# Reading an antibody interface on the dioxygenase domain of mouse PLOD2

A phenylalanine juts from a β-strand in the middle of this binding site, offering its flat, nonpolar ring to an approaching protein. Around it lie hydrophobic strand residues, bordered by loops that carry lysine and arginine. The target is the Fe2OG dioxygenase domain of mouse procollagen-lysine,2-oxoglutarate 5-dioxygenase 2 (PLOD2), an enzyme that hydroxylates lysines in collagen.

Target sequence: KGFALLNFVVKYSPERQRSLRPHHDASTFTINIALNNVGEDFQGGGCKFLRYNCSIESPRKGWSFMHPGRLTHLHEGLPVKNGTRYIAVSFIDP

The starting binder is an antibody Fv: VH: EVQLVQSGAEVKKPGSSVKVSCKASGGSFSDLFISWVRQAPGQGLEWMGVINVSFDGTNYAQKFQGRVTITADESTSTAYMELSSLRSEDTAVYYCARLDPLSPAFDYWGQGTLVTVSS VL: NFMLTQPHSVSESPGKTVTISCTRSSGSIDDTYLQWYQQRPGSAPTTVIYEDDKRPSGVPDRFSGSIDSSSNSASLTISGLKTEDEADYYCQSYDLSIYQFVFGGGTKLTVL

Computed backbone of the complex, before any changes:
């Protein structure tokens, strides 16, 4: 049978939500897709995986990364310093 | 059990905006997905959009893109739906509902808020 | 994009069985789960079937859901009809290609 695949546009800015607290996703896998450009449209951002003390810097527009959503992949959205960062977040549950 | 309580009925003029609130209780607000669904008099259910509270992430129905804004305030456990540039055909009962992301399906509904748009 | 088509109205006598259809216009109804909601006059909808054929706690087992892949349709079947079953019924699915929720047009069930 079909699997739920939810997709959301997330906006980060210093005026509203500049970061995202450490969390797990309600997904088996999560895809994060950059919708605008670091260095041009905003500064900062990215994703930190706390268990591994490992960070992914904000990628360029159109680039994506995929990670496991639960258990071993506690992660946080790193602060946007200025400007507005837009990403698409897709939850995959096969 | 999650309970969703909405703000009271509103009467609006064409061209104005309306902002309906949906206060949640009985669970962790930051874990909720809150959707908005409307129903014009004598008509069916029409999905408007959803917010994932934890991400502050939204997805809007194509019909309402550009006119609808869905937000959440964690400090008051309240979600909001704002619809701008109102027309008479926007007269409807507006419901908030919790989305179960695994189905996905709407499993708890607010009581509804009547918005009447008339000159 | 797809639509979910339901008959506008159905009616049947108490004690009998009624089936309400929900037909998907394009793509496969098997792509995602399908839900059924009951809405009594003046009230918010409530779930009677979720994930094609599951009943929430408190929904009597005379309510059942099914999928017919060959006709690209879902059915809500209510046996042993009671007068309190008189309501509007909506099917709902999810368009995975564009991430949009889709409701059927609704069916008014009259119990005569």
């Amino acid at each position: 049978k079909g699997f739920a695949l939810l997709n959301f546009v997330v906006k980060y800015s210093p005026e509203r939500q500049r970061s995202l607290r450490p969390h797990h996703d309600a997904s088996t896998f999560t895809i994060n897709i950059a919708l605008n450009n670091v260095g041009e449209d905003f500064q900062g951002g990215g994703c930190k995986f706390l268990r591994y003390n490992c960070s992914i810097e904000s990628p360029r527009k159109g680039w994506s990364f995929m990670h496991p959503g639960r258990l071993t992949h506690l992660h946080e959205g790193l602060p946007v310093k200025n400007g507005t960062r837009y990403i698409a977040v897709s939850f995959i549950d096969p | 059990e999650v309970q969703l309580v909405q703000s009271g009925a509103e009467v609006k003029k064409p061209g104005s905006s309306v902002k309906v609130s949906c206060k949640a209780s009985g669970g962790s607000f930051s874990d909720l997905f809150i959707s908005w669904v409307r129903q014009a008099p004598g008509q069916g259910l029409e999905w408007m959009g959803v917010i994932n509270v934890s991400f502050d992430g939204t997805n809007y129905a194509q019909k309402f893109q550009g006119r609808v804004t869905i937000t959440a305030d964690e400090s008051t456990s309240t979600a909001y739906m704002e619809l701008s540039s109102l027309r008479s055909e926007d007269t409807a009962v507006y419901y908030c509902a919790r989305l179960d992301p695994l189905s996905p399906a709407f499993d708890y509904w607010g009581q509804g808020t009547l918005v009447t748009v008339s000159s | 994009n797809f639509m979910l088509t339901q008959p506008h109205s159905v009616s049947e006598s108490p004690g009998k069985t009624v089936t309400i259809s929900c037909t998907r216009s394009s793509g496969s109804i098997d792509d995602t789960y399908l839900q059924w909601y009951q809405q009594r006059p003046g009230s918010a909808p409530t779930t009677v079937i979720y994930e094609d054929d599951k009943r929430p706690s408190g929904v009597p087992d005379r309510f059942s859901g099914s999928i017919d892949s060959s006709s690209n349709s879902a059915s809500l079947t209510i046996s042993g009809l009671k007068t309190e079953d008189e309501a509007d019924y909506y099917c709902q699915s999810y368009d995975l290609s564009i991430y949009q929720f889709v409701f059927g047009g609704g069916t008014k069930l009259t119990v005569l």

The prefixes H: and L: mark the binder's heavy and light chains. Residues without a prefix, such as that phenylalanine, F8, belong to the target. Numbering runs sequentially along each chain and follows no antibody scheme. None of these binders has been made or assayed, so every structure and outcome is computed.

In the starting design, H:F33 and H:N52 rest against F8, H:T58 pairs its backbone with that of V9, and H:D56 forms a salt bridge with R16. The light chain covers L5 to N7 and gathers around K1. Each variant is built on the running best, initially this design, and compared with it.

## Variant 1: H:G57L

For H:G57L, the prediction is weakened binding relative to the running best. The glycine, in CDR-H2, lies in faint contact with F8, V9 and V10. With leucine there, the complex has no reliable modelled arrangement, so new contacts cannot be read. Glycine permits close approach and unusual backbone angles, and either property may matter beside this strand. The glycine stays.

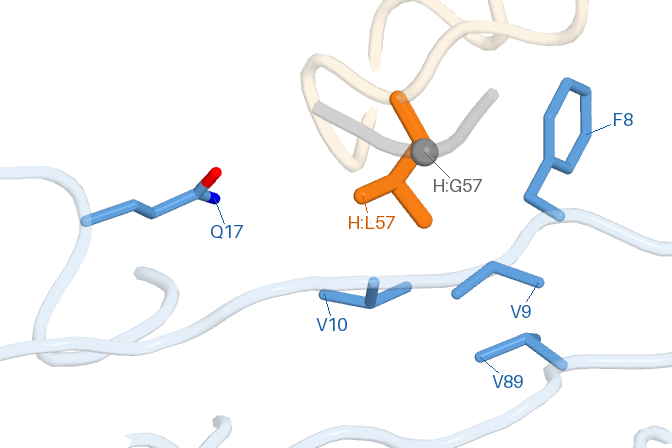
H:G57L is shown with F8, V9, V10, Q17 and V89, with the old side chain in gray, the new one in orange and target residues in blue. Dashes in these pictures mark polar contacts in a single prediction; the text follows the consensus of the predictions, so the two can differ.

## Variant 2: H:F33Y, L:D31N and L:Y94W

What H:F33Y, L:D31N and L:Y94W do together is reduce predicted binding. Beforehand, H:F33 in CDR-H1 lies against F8 and F91, and L:D31 in CDR-L1 grazes F3. L:Y94 in CDR-L3 covers L5 and L6 and hydrogen-bonds to the L5 backbone.

The variant cannot be placed on the target with confidence. An added hydroxyl may be awkward among nonpolar rings, and tryptophan may not reproduce the tyrosine's hydrogen bond, but the three effects cannot be separated. None is kept.

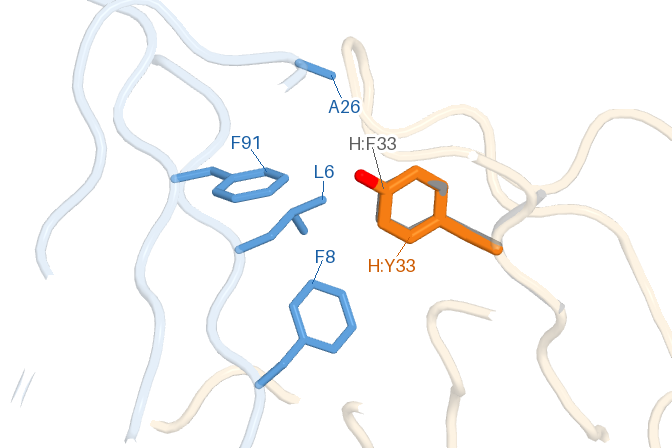
H:F33Y is shown with L6, F8, A26 and F91, the variant overlaid on the earlier design's pose.

## Variant 3: L:Y94A

L:Y94A is predicted to render the binder less potent at binding the target. The tyrosine does two jobs, supplying a ring against L5 and L6 and a hydrogen bond to the L5 backbone. Alanine's methyl group can replace neither. No dependable structure emerges, so this double loss is an inferred explanation. The starting design remains the running best.

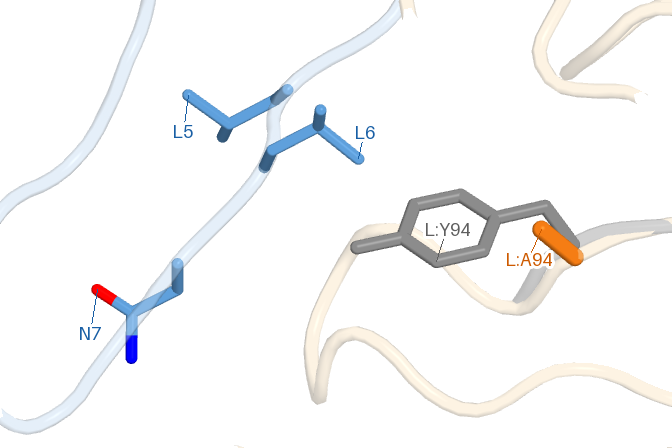
L:Y94A is shown with L5, L6 and N7, the variant overlaid on the earlier design's pose.

## Variant 4: H:F55L, H:P104Q and L:L96N

Per the model, H:F55L, H:P104Q and L:L96N together probably boost affinity for the target by a large margin. In CDR-H2, H:F55 meets L20, H23 and F91, whereas the smaller leucine keeps H23 and F91 and exchanges L20 for V89. In CDR-H3, H:P104 lies against L6, and the replacing glutamine lies against A4.

In CDR-L3, L:L96 makes a nonpolar contact with L5. Asparagine instead sits against A4 and hydrogen-bonds to the backbone of F3 and L5. Its amide can both donate and accept, which suits exposed main chain. Elsewhere, H:L102 gains contact with P94, and L:T32 gains a backbone hydrogen bond to K1.

Better hydrophobic fit and new hydrogen bonds are both plausible causes, and the credit belongs to the set. All three substitutions enter the running best.

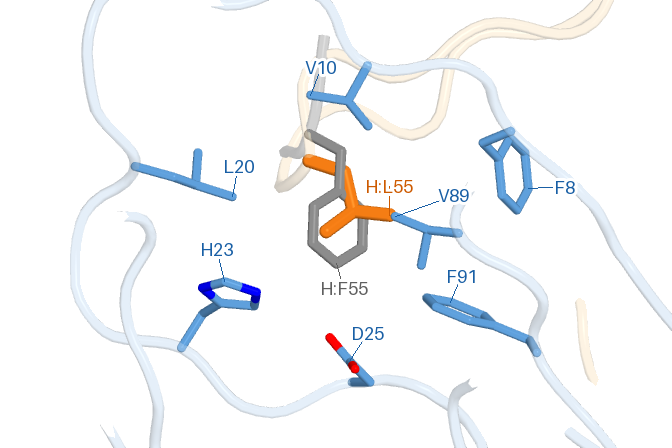
H:F55L is shown with F8, V10, L20, H23, D25, V89 and F91.

## Variant 5: H:F33V, L:D31Q and L:T32E

For H:F33V, L:D31Q and L:T32E, the computed call is greatly weakened binding. H:F33 spans F8, A26 and F91 in the running best, but the shorter valine reaches only F8. L:Q31 skims K1, G2 and F3, as the aspartate does. L:E32, its CDR-L1 neighbour, loses the threonine's backbone hydrogen bond to K1.

The contacts of H:L102 with P94 and H:Q104 with A4 also disappear. H:V50 now meets F8, and L:D30 trades its backbone bond with G2 for one to K1. Thinner coverage of the aromatic patch may contribute to the loss, although no substitution is isolated. The set is dropped.

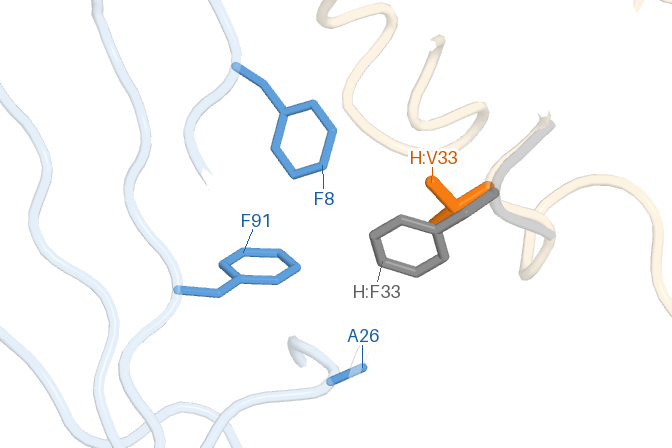
H:F33V is shown with F8, A26 and F91.

## Variant 6: H:N59Y, L:T32E and L:D52Y

The net effect of H:N59Y, L:T32E and L:D52Y is to reduce predicted binding sharply. In the running best, H:N59 in CDR-H2 only brushes N7. The other positions both hold K1, L:T32 through a backbone hydrogen bond and L:D52, in CDR-L2, through a salt bridge.

The variant's placement is too uncertain to describe. Tyrosine cannot supply the aspartate's charge, so disruption around K1 is a reasonable guess. L:T32E has now appeared in two large losses, though never alone. Nothing is carried forward.

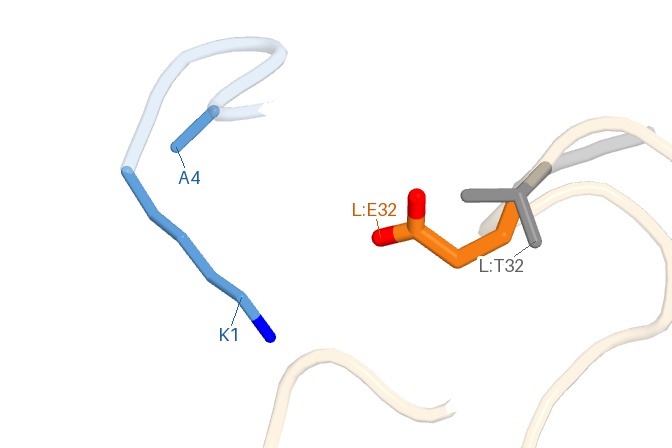
L:T32E is shown with K1 and A4.

## Variant 7: H:L102W, L:Y33L and L:D52F

H:L102W, L:Y33L and L:D52F render the binder less potent in its modelled binding. In CDR-H3, tryptophan exchanges the leucine's contact with P94 for a broad footprint on A26, S27, R70 and D93. In CDR-L1, L:Y33 lies along K1, which the replacing leucine hardly reaches. L:F52 touches K1 but cannot form the aspartate's salt bridge.

The bond from L:T32 to K1 and the salt bridge from H:D56 to R16 go as well. The added surface apparently fails to repay these losses, and the running best stands.

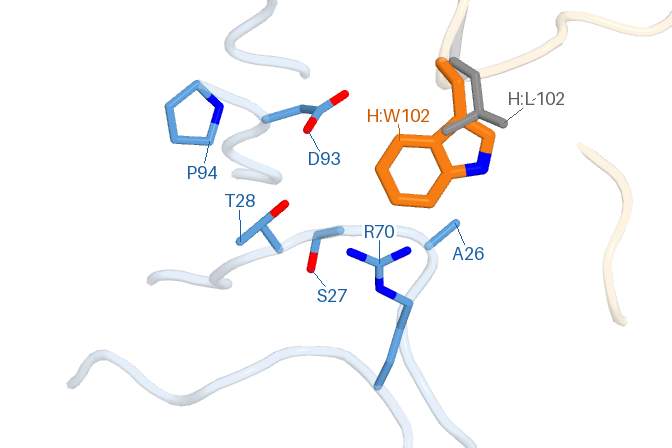
H:L102W is shown with A26, S27, T28, R70, D93 and P94.

## Variant 8: H:T58Y and L:Y99F

According to the model, H:T58Y with L:Y99F probably raises affinity. H:Y58 preserves the threonine's backbone pairing with V9 and adds packing against that same valine. A main-chain bond can thus leave the side chain free for other work. In CDR-L3, L:F99 rests on L5 and N7 just as the tyrosine does.

The contacts point toward H:T58Y, but this pair alone cannot settle the cause. Both substitutions join the running best.

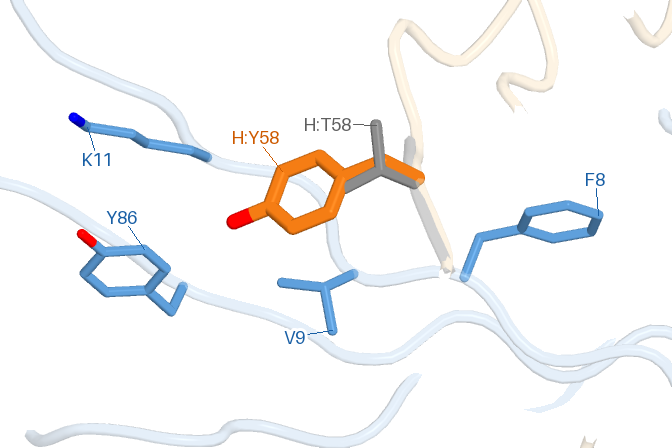
H:T58Y is shown with F8, V9, K11 and Y86.

## Variant 9: L:D52N

For L:D52N, predicted binding is weakened relative to the running best. Asparagine has nearly the shape of aspartate without its charge. The salt bridge to K1 vanishes, and the amide finds no lasting partner on the target. A new hydrogen bond from H:N59 to the N7 backbone does not make up the difference. This single substitution suggests that the negative charge itself matters, and L:D52 stays.

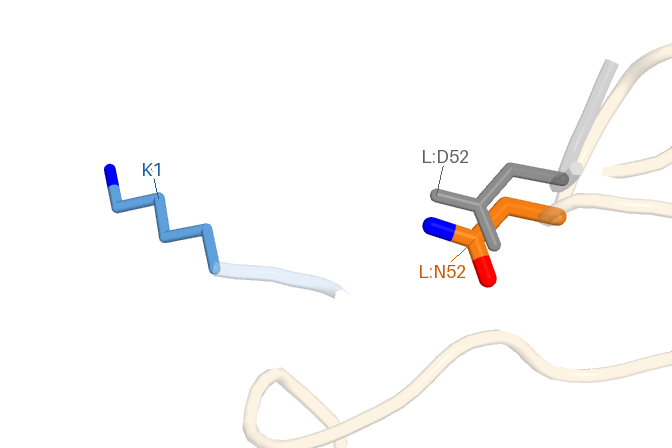
L:D52N is shown with K1.

## Variant 10: H:L102K

What H:L102K does, basically, is boost predicted binding. The local contacts do not explain this, since leucine sits against P94 and lysine scarcely reaches it. The gains appear around R16, which now has H:D56 and H:Y58 against it and forms a backbone hydrogen bond with the framework residue H:I70. A small shift in how the Fv sits could be responsible. H:L102K is carried forward.

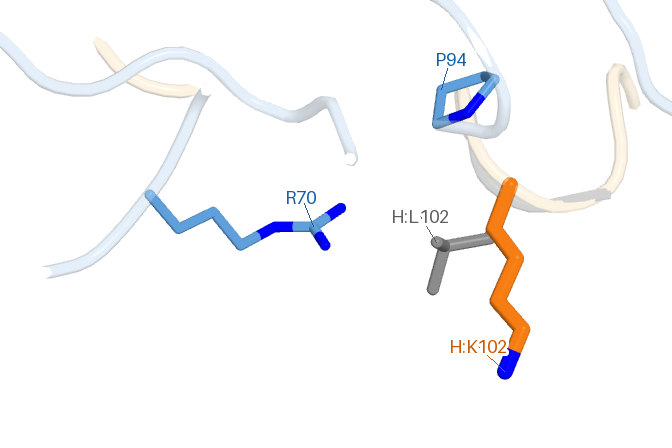
H:L102K is shown with R70 and P94.

## Variant 11: H:G57M

Per the model, H:G57M probably lowers affinity for the target. Where glycine only skims the strand, methionine presses against F8, V10, V89 and F91. H:V50 also gains F8, and L:N96 gains packing on L5. However, H:N52 loses F8, and H:L55 loses both F8 and V89.

The methionine seems to compete for surface its neighbours already cover. Such crowding would also fit the earlier leucine result, and glycine is retained.

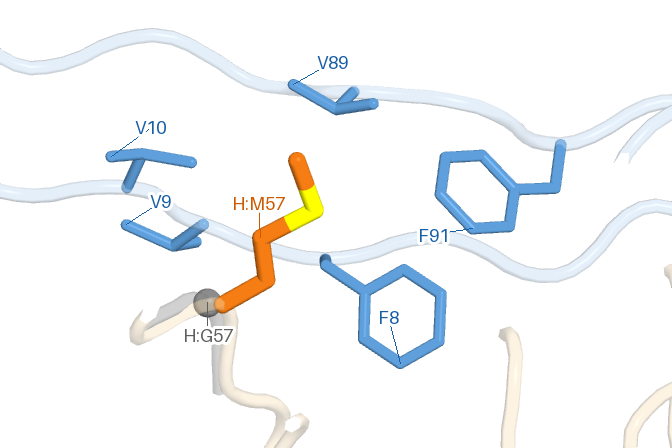
H:G57M is shown with F8, V9, V10, V89 and F91.

## Variant 12: H:L55F and H:Y58A

For H:L55F with H:Y58A, the prediction is much weaker binding than the running best. Beforehand, H:L55 nestles among F8, H23, V89 and F91, while H:Y58 lies against V9 and R16 and pairs with the V9 backbone.

No trustworthy complex is obtained. The restored phenylalanine may fit less well, and alanine lacks the tyrosine's packing surface, but their shares of the loss are unknown. Neither is kept.

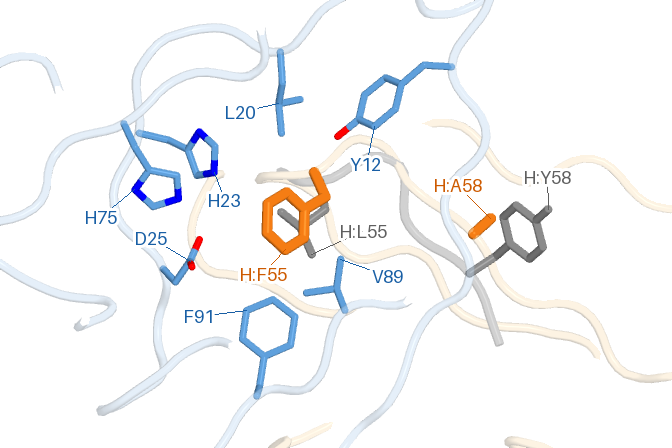
H:L55F and H:Y58A are shown with Y12, L20, H23, D25, H75, V89 and F91.

## Variant 13: L:F99Y

L:F99Y is expected to leave the binder about as potent as before. Either ring lies against L5 and N7, so the hydroxyl appears to matter little. This reversal also suggests that H:T58Y supplies the gain in variant 8, although the background now includes H:K102. The running best keeps L:F99.

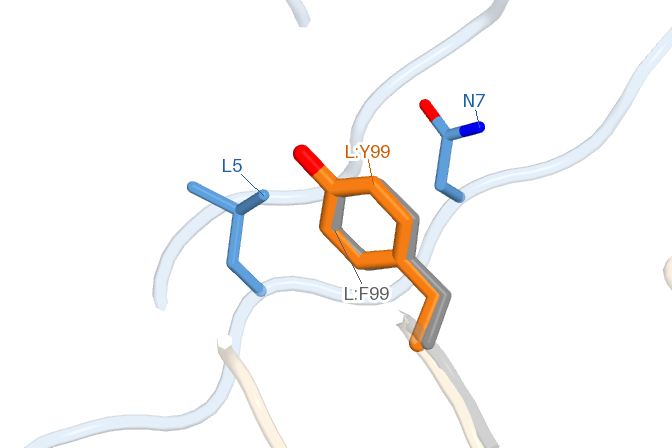
L:F99Y is shown with L5 and N7.

## Variant 14: H:S30T and H:G57S

What H:S30T and H:G57S do together is cut predicted binding severely. H:S30 in CDR-H1 has only a glancing contact with R21, as H:G57 has with F8 to V10. The variant settles into no convincing position, so contacts cannot explain the size of the loss. Given the leucine and methionine results, losing glycine is the likelier cause, though H:S30T is not excluded. Both are dropped.

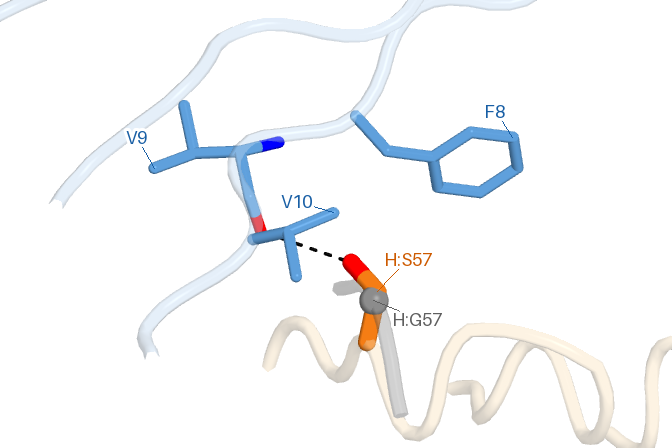
H:G57S is shown with F8, V9 and V10.

## Variant 15: H:S54L and H:P101W

In the model, H:S54L with H:P101W probably lowers affinity. H:S54 in CDR-H2 just grazes L20, whereas leucine rests on H23. H:P101 in CDR-H3 lightly meets L6, A26 and P94, whereas tryptophan spreads over L6, A26, S27, F91 and D93. H:N59 also gains a hydrogen bond to the N7 backbone.

Meanwhile, H:F33 loses A26 and H:L55 loses F8. The added bulk may displace side chains that already fit well, and the running best is unchanged.

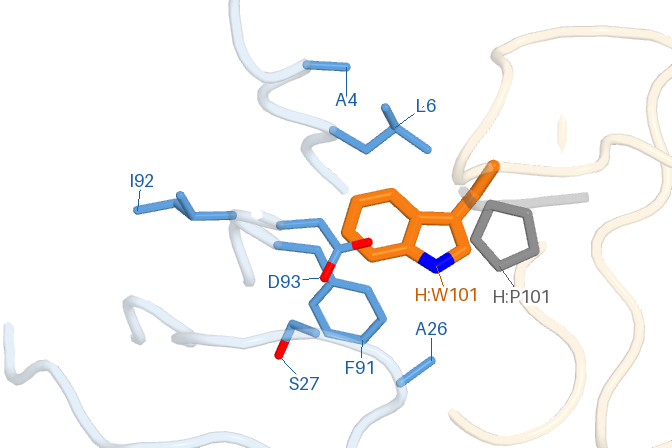
H:P101W is shown with A4, L6, A26, S27, F91, I92 and D93.

## The final design

The best design of the series is variant 10: VH: EVQLVQSGAEVKKPGSSVKVSCKASGGSFSDLFISWVRQAPGQGLEWMGVINVSLDGYNYAQKFQGRVTITADESTSTAYMELSSLRSEDTAVYYCARLDPKSQAFDYWGQGTLVTVSS VL: NFMLTQPHSVSESPGKTVTISCTRSSGSIDDTYLQWYQQRPGSAPTTVIYEDDKRPSGVPDRFSGSIDSSSNSASLTISGLKTEDEADYYCQSYDNSIFQFVFGGGTKLTVL

It carries H:F55L, H:T58Y, H:L102K, H:P104Q, L:L96N and L:Y99F. Its predicted binding is far better than that of the start, and its interface is modelled with confidence.

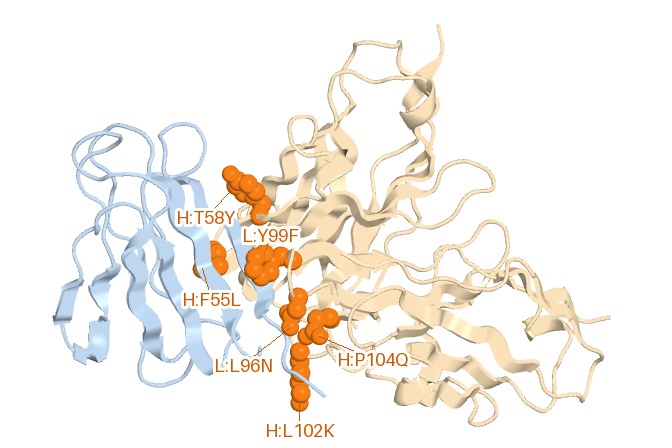
The whole final complex is shown with the target in pale blue, the binder in pale orange and side chains that differ from the start as orange spheres.

## What this target wants from a binder

On the hydrophobic patch around F8 and F91, the predictions favor phenylalanine at H:33 and leucine at H:55, supported by H:N52, although neither preference is tested alone. Beside the strand they favor glycine at H:57 and a tyrosine at H:58 that combines backbone pairing with packing.

Along F3 to N7, they favor side chains that both pack and hydrogen-bond to the target's backbone, namely L:Y94 and L:N96, with H:Q104 against A4. The last two are supported only as part of a set. Either phenylalanine or tyrosine serves at L:99.

At the basic rim, they favor acidic partners. The clearest is L:D52 for K1, accompanied by L:T32 and L:Y33, while H:D56 pairs with R16 and the framework residue H:E74 with R21. At H:102, lysine is preferred to leucine, perhaps indirectly.

The predictions argue against giving H:57 a side chain, neutralizing L:D52, trimming L:Y94, or adding bulk that gains surface at the expense of the existing fit around F8.